# Fitting a nanobody to a peptide ABC transporter substrate-binding protein

A site that mixes hydrophobic helix faces with arginines and loops poses a chemical problem: a binder must cover the nonpolar surface without stranding polar groups away from water. The target here, a bacterial peptide ABC transporter substrate-binding protein (possibly a single domain), offered such a site to a nanobody. All structures and binding outcomes below were computed, not measured.

Target sequence: MAVSIPESDWKKFRRLREVALERFCDRTLQEIAKLAADASSGLHQRYLKIYTLMQRRDREMGRAFDDPRRSWALQQLSVMYALGLLEVGELDAFTDKTREVVKFLSTR

Starting nanobody: QVQLVESGGGLVQPGGRLRLSCAASGFKFEPYLLQWYRQSPGTERELVAAILGEDDLTDYGDSVKGRFTISRDNAKTTVYLEMNSLKPEDTATYYCSAWNVRGNYWGRGTQVTVSS

Folding the sequences together gives this model.
Amino acid sequence: MAVSIPESDWKKFRRLREVALERFCDRTLQEIAKLAADASSGLHQRYLKIYTLMQRRDREMGRAFDDPRRSWALQQLSVMYALGLLEVGELDAFTDKTREVVKFLSTR
Amino acid sequence: QVQLVESGGGLVQPGGRLRLSCAASGFKFEPYLLQWYRQSPGTERELVAAILGEDDLTDYGDSVKGRFTISRDNAKTTVYLEMNSLKPEDTATYYCSAWNVRGNYWGRGTQVTVSS
Repeated sequence: MAVSIPESDWKKFRRLREVALERFCDRTLQEIAKLAADASSGLHQRYLKIYTLMQRRDREMGRAFDDPRRSWALQQLSVMYALGLLEVGELDAFTDKTREVVKFLSTR
Repeated sequence: QVQLVESGGGLVQPGGRLRLSCAASGFKFEPYLLQWYRQSPGTERELVAAILGEDDLTDYGDSVKGRFTISRDNAKTTVYLEMNSLKPEDTATYYCSAWNVRGNYWGRGTQVTVSS
């Protein structure tokens, strides 16, 4: 992964990553709780739905959070942004170039 | 459907030059990080070059800096790798890649062989 995050943004990225990971886990745990409590599905069906959910969430976790390095931090930040894990204003703390790259890589 | 097709590989002598092309279809070219990777048997793929958006933001692997140039032509939806001063160590299958938050797409590769 080619374009490295500026050094001035790297520390901000690492701090924001920790917060975003907690948000991702909180969302996932809330989804699990809802599936586990859904009495309209049988117990085996609930188990399978949770299993499938976790497989999908684990792939997303890998793309967003695994093995953070300056060389792909912009890509990881883009995935965090696309997953809605950043609050209003949190991207504003980064340089203009970082914000432009993140929005570009998150575009449809 | 996103498709990437590499071409321009071949056999070349040390010190020679080649130009690889990667023709892209099935997506708008602008929203992707476009990359060339290479792989020799028994090794992992390594980054050769990348280009993001306009030509202003490029990056290169250390072993190819100053010898290789990545570029793109949006009208032709094609990314290029100009390879100069080729060495036997550059022998590999070269792959084109496009990345964004929704997907990572790969071509099938084109072989480059640098040998006397």

Numbering runs sequentially along each chain, without an antibody scheme. Initially, the binder's Trp99 and Val101 in CDR3 lay against target helices around Val79 and Leu105, while CDR2 reached the target's Ala2 and Phe104. Each mutant was built on the running best and compared with it.

## CDR2 and the helical patch

The mutant G53A/D59G suffered a large loss in predicted affinity. In CDR2, Gly53 had grazed the target's Phe104 and Asp59 had rested on its Ala2. The mutant could not be placed reliably, so neither mutation could be blamed individually.

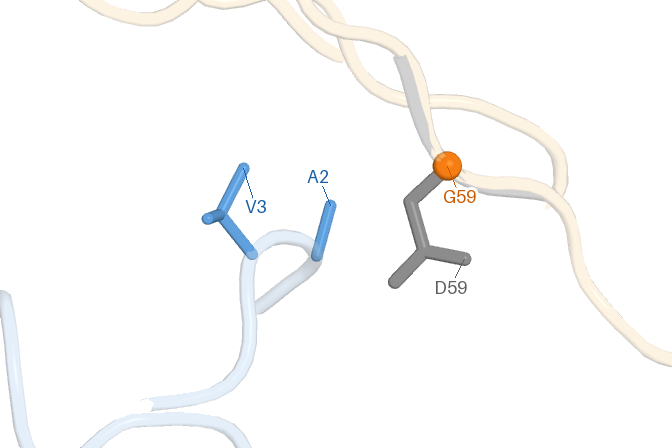
D59G laid onto the earlier pose, with the old side chain gray, the new one orange, and target Ala2 and Val3 blue. These views use one predicted model apiece and draw its polar contacts as dashes; the text counts only contacts that most of the models share.

When P31I/W99F was applied, predicted binding went up, and both mutations were carried forward. In CDR1, Ile31 settled against the target's Thr107, which proline had only brushed. Phe99 kept tryptophan's contacts with target Gln75, Val79 and Leu105, suggesting that a smaller ring sufficed. The binder's Glu44 gained a salt bridge to Arg69, and its Asn100 gained hydrogen bonds to the backbone of Leu105 and Thr107, although Leu52 lost contact with Leu105.

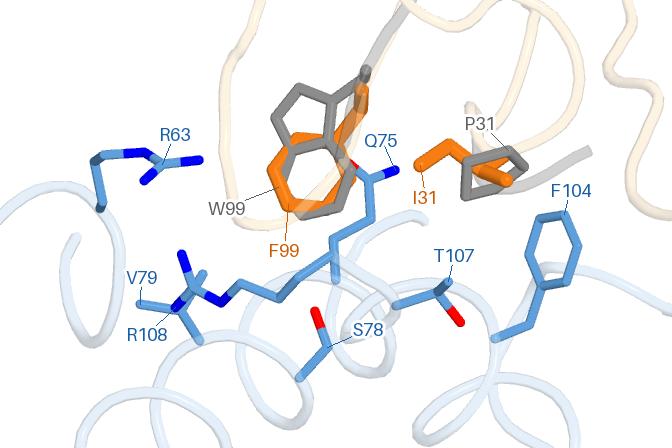
W99F and P31I with target Gln75, Val79, Phe104 and Thr107.

L52S left the modelled hold looser. In CDR2, leucine had covered the target's Val101 and Phe104, whereas serine scarcely reached Phe104. The binder's Leu33 gained contact with Leu105, but in this setting that apparently did not repay the lost hydrophobic cover.

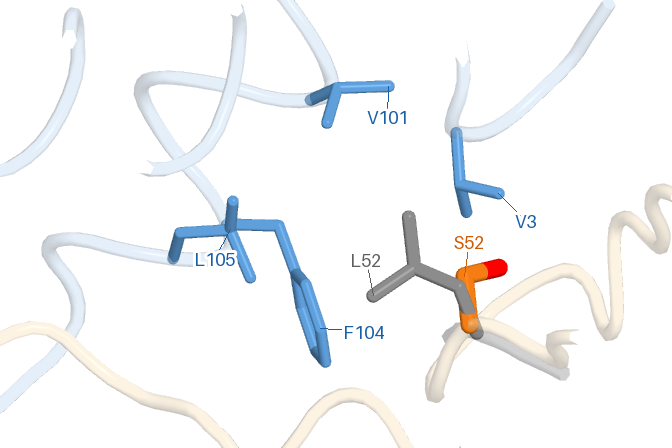
L52S with target Val101, Phe104 and Leu105.

Q35Y/F99L produced a large drop in predicted affinity and no dependable pose. The binder's Gln35 had only skimmed target Gln75, so tyrosine may have been too bulky there. Alternatively, leucine may have been a poor substitute for the flat ring at binder position 99.

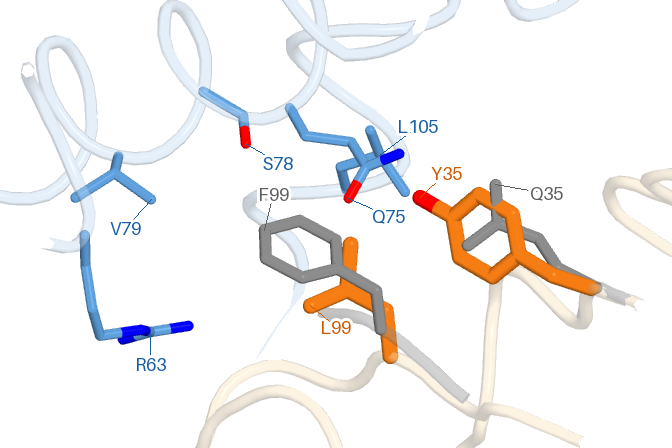
F99L and Q35Y laid onto the earlier pose, with target Gln75, Val79 and Leu105.

With F99L/V101Q, predicted binding fell steeply, and the complex was again uncertain. The binder's Val101 had nestled among target Ser78, Val79, Ala82, Leu105 and Ser106, a largely nonpolar setting that would probably suit an amide poorly. Since this mutant also carried F99L, the glutamine's own effect remained unknown.

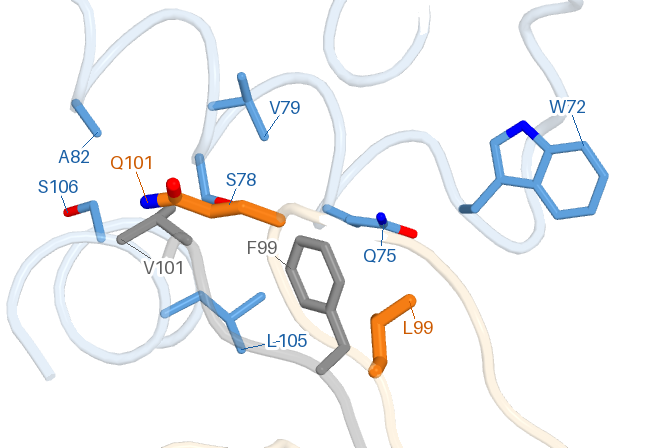
V101Q and F99L with target Ser78, Val79, Ala82 and Leu105.

L57I/N100D left the expected hold far looser, without a credible pose. Leu57 in CDR2 had made no steady contact, but Asn100 in CDR3 had hydrogen-bonded to the target backbone at Leu105 and Thr107. Aspartate cannot donate hydrogen bonds to backbone carbonyls as asparagine can, which offered a plausible explanation.

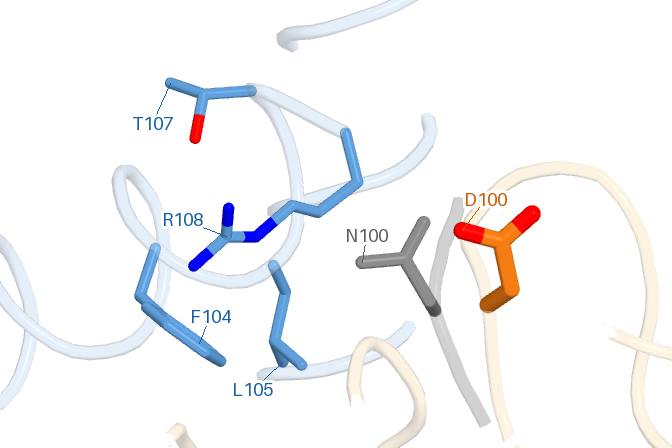
N100D with target Phe104, Leu105, Thr107 and Arg108.

## The target's N-terminus and the rim near Arg63

The mutant L33Y/G53S showed a large loss in predicted affinity and could not be positioned with confidence. Leu33 in CDR1 had sat against target Val3 and Gln75, where a tyrosine might not fit. Replacing the binder's Gly53 may also have restricted the CDR2 backbone.

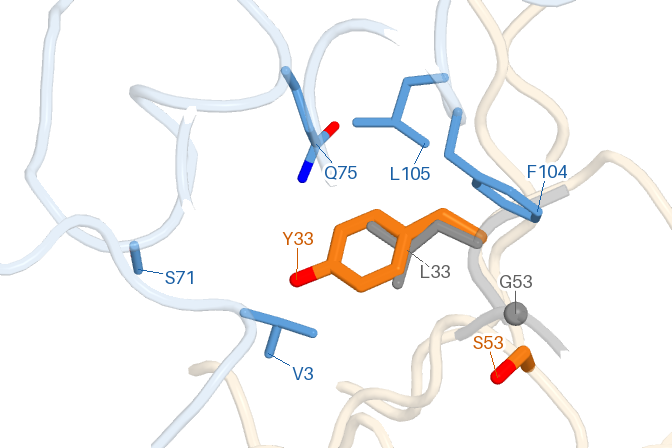
L33Y and G53S with target Val3, Gln75 and Phe104.

On applying D59V/G103D, computed binding went down sharply, and no reliable complex emerged. The binder's Asp59 had lain against target Met1 and Val3 and hydrogen-bonded to the Met1 backbone, a bond that a valine side chain cannot make. Gly103 in CDR3 had been just within reach of target Arg63, but placing an opposite charge there did not rescue the mutant.

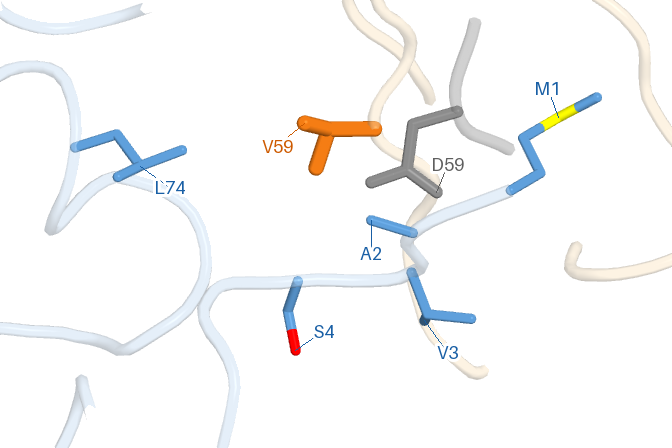
D59V with target Met1, Ala2 and Val3.

I31V/A50W left the predicted hold about as it was, and the running best stayed. The pose shifted, however. Binder residue 31 moved from target Thr107 to Arg108, and Trp50 in CDR2 met target Leu74, Lys97 and Val101 in place of alanine's partner, Val3. The binder's Glu54 and Leu57 gained packing, while CDR3 lost hydrogen bonds to the backbone of Leu105 and Thr107. The gains and losses seemed to cancel.

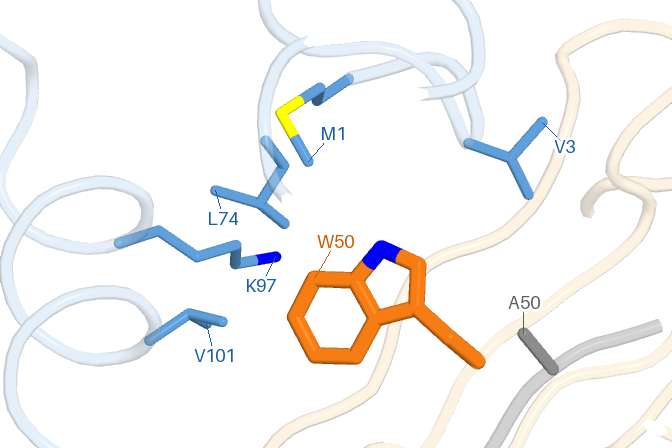
A50W with target Val3, Leu74, Lys97 and Val101.

Y32W/G103S brought a large loss in predicted affinity, with no trustworthy pose. The binder's Tyr32 and Gly103 had made only glancing contact with target Phe104 and Arg63, respectively, so the contacts did not explain the result.

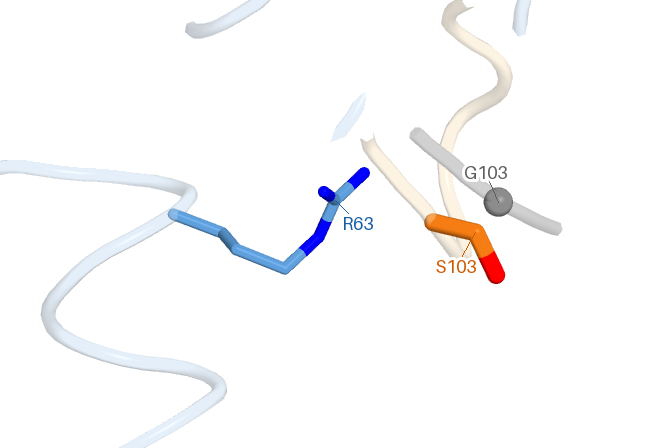
G103S with target Arg63.

When L33R was introduced alone, predicted binding dropped sharply and the placement became uncertain. A long, charged side chain probably could not be accommodated where the binder's leucine had met target Val3 and Gln75.

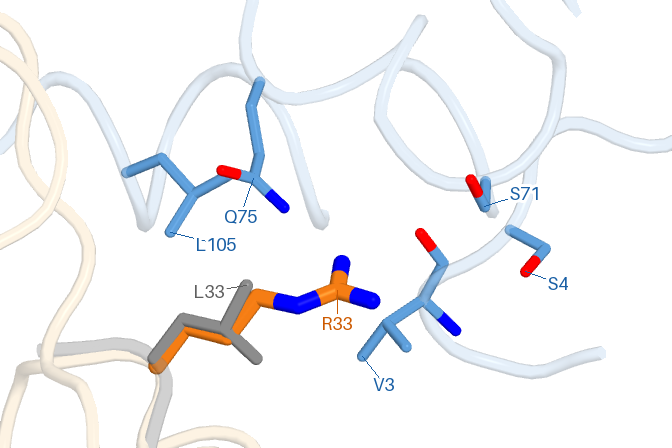
L33R laid onto the earlier pose, with target Val3, Gln75 and Leu105.

G103P left the modelled hold far looser, again without a dependable complex. Every mutant replacing this binder glycine had now fared badly, though only proline was tested alone. Given its slight contact with target Arg63, glycine may have mattered for the backbone shape it allowed CDR3.

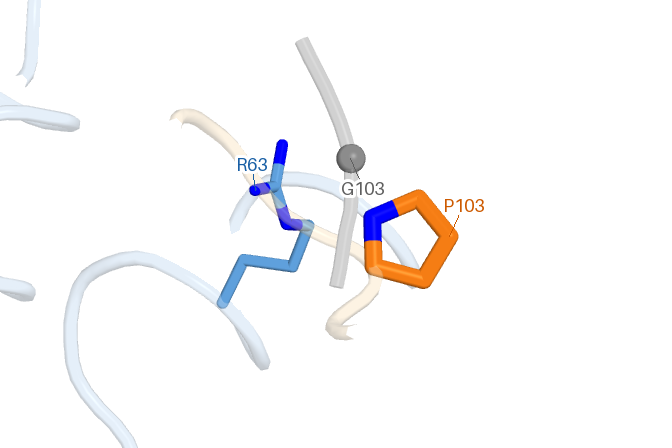
G103P laid onto the earlier pose, with target Arg63.

## The Trp72 surface and the CDR2 flank

The mutant Q35L/N104W gained predicted affinity and became the running best. In CDR3, Asn104 had hardly reached target Arg63, whereas Trp104 spread across Trp72, Gln75 and Gln76. A broad indole suits such aromatic and amide surfaces. The binder's Leu35 only brushed Val3 and Gln75, but its Tyr37 gained packing and a hydrogen bond to the Ser71 backbone, and its Leu33 met Leu105. Asn100 lost its hydrogen bonds to Arg63, Leu105 and Thr107. The tryptophan looked the likelier cause of the gain, but was never tested alone.

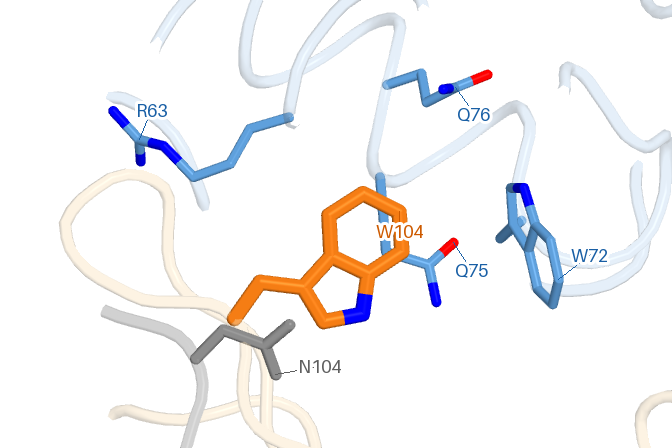
N104W with target Arg63, Trp72, Gln75 and Gln76.

With L57I/D59R applied, predicted binding fell heavily and no convincing pose remained. The binder's Leu57 had just grazed target Met1, while Asp59 had rested on Met1 and hydrogen-bonded to the Val3 backbone. Like glycine and valine before it, arginine removed the carboxylate, which may have helped secure the target's N-terminus.

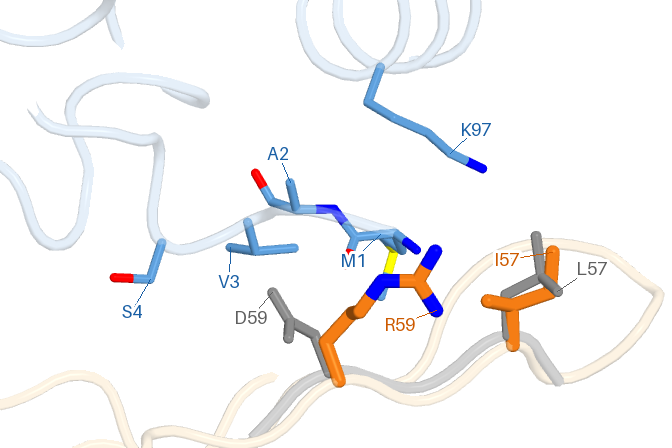
D59R and L57I laid onto the earlier pose, with target Met1, Ala2 and Val3.

L52S, tried on this newer background, left the predicted hold tighter and was kept. Serine now preserved leucine's contacts with target Met1 and Phe104. The binder's Asp55 gained a salt bridge to Arg108, Leu57 reached Phe104 and Asp59 reached Ala2, while Phe99 lost contact with Ser78. The smaller residue perhaps let CDR2 settle closer. The same mutation had lowered predicted binding before Q35L/N104W, so its value depended on its surroundings.

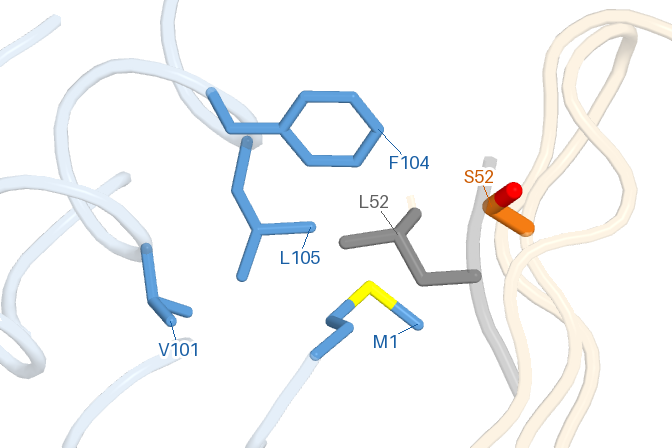
L52S with target Met1, Val101, Phe104 and Leu105.

L33I/R102N caused a large loss in predicted affinity. The binder's Ile33 pressed on target Leu105 but gave up leucine's light contacts with Met1 and Val3. In CDR3, Asn102 only skimmed Arg63 and Arg108, losing the hydrogen bond from Arg102's backbone to Arg63. CDR2 also lost the Asp55 salt bridge and the contacts of Ser52 and Leu57 with Met1, suggesting a disturbance beyond the mutated sites.

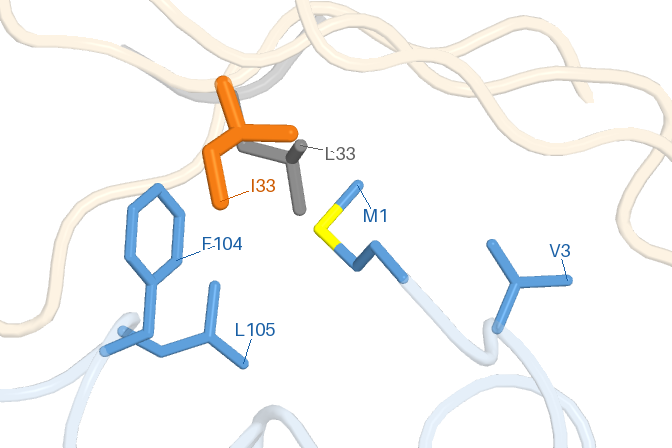
L33I with target Met1, Val3, Phe104 and Leu105.

## The interface as a whole

The best design combined P31I/Q35L/L52S/W99F/N104W. It was predicted to bind far better than the starting nanobody, with a confidently modelled interface.

Final nanobody: QVQLVESGGGLVQPGGRLRLSCAASGFKFEIYLLLWYRQSPGTERELVAAISGEDDLTDYGDSVKGRFTISRDNAKTTVYLEMNSLKPEDTATYYCSAFNVRGWYWGRGTQVTVSS

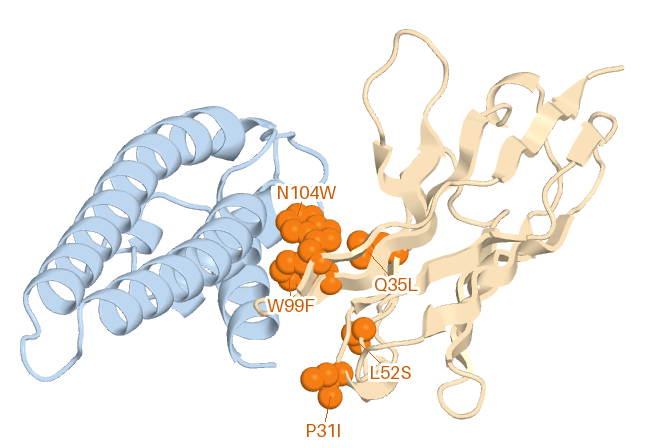
The final complex, with the target pale blue, the binder pale orange, and side chains that differ from the start as orange spheres.

The predictions favored a hydrophobic CDR3 core: an aromatic ring at binder position 99 against target Gln75, Val79 and Leu105, a compact valine at 101 against Ser78, Val79 and Ala82, and tryptophan at 104 over Trp72. The binder's framework residues Tyr37, Arg45 and Trp106 added further cover on Trp72.

Around that core, the favored design used polar anchors. The binder's Glu44 and Asp55 paired with target Arg69 and Arg108, its Asp59 and Asn100 bonded to the backbone of Val3 and Arg108, and its backbone at 101 and 102 engaged Arg63. Serine at binder position 52 was favored only with Q35L/N104W present, when contact with Met1 and Phe104 survived the change.

The clearest things to avoid, according to the predictions, were arginine at binder position 33 and proline at 103. Keeping the binder's Leu33, Gly53, Asp59, Asn100, Val101, Arg102 and Gly103, and a ring at 99, also looked safer, although most of that evidence came from paired mutations.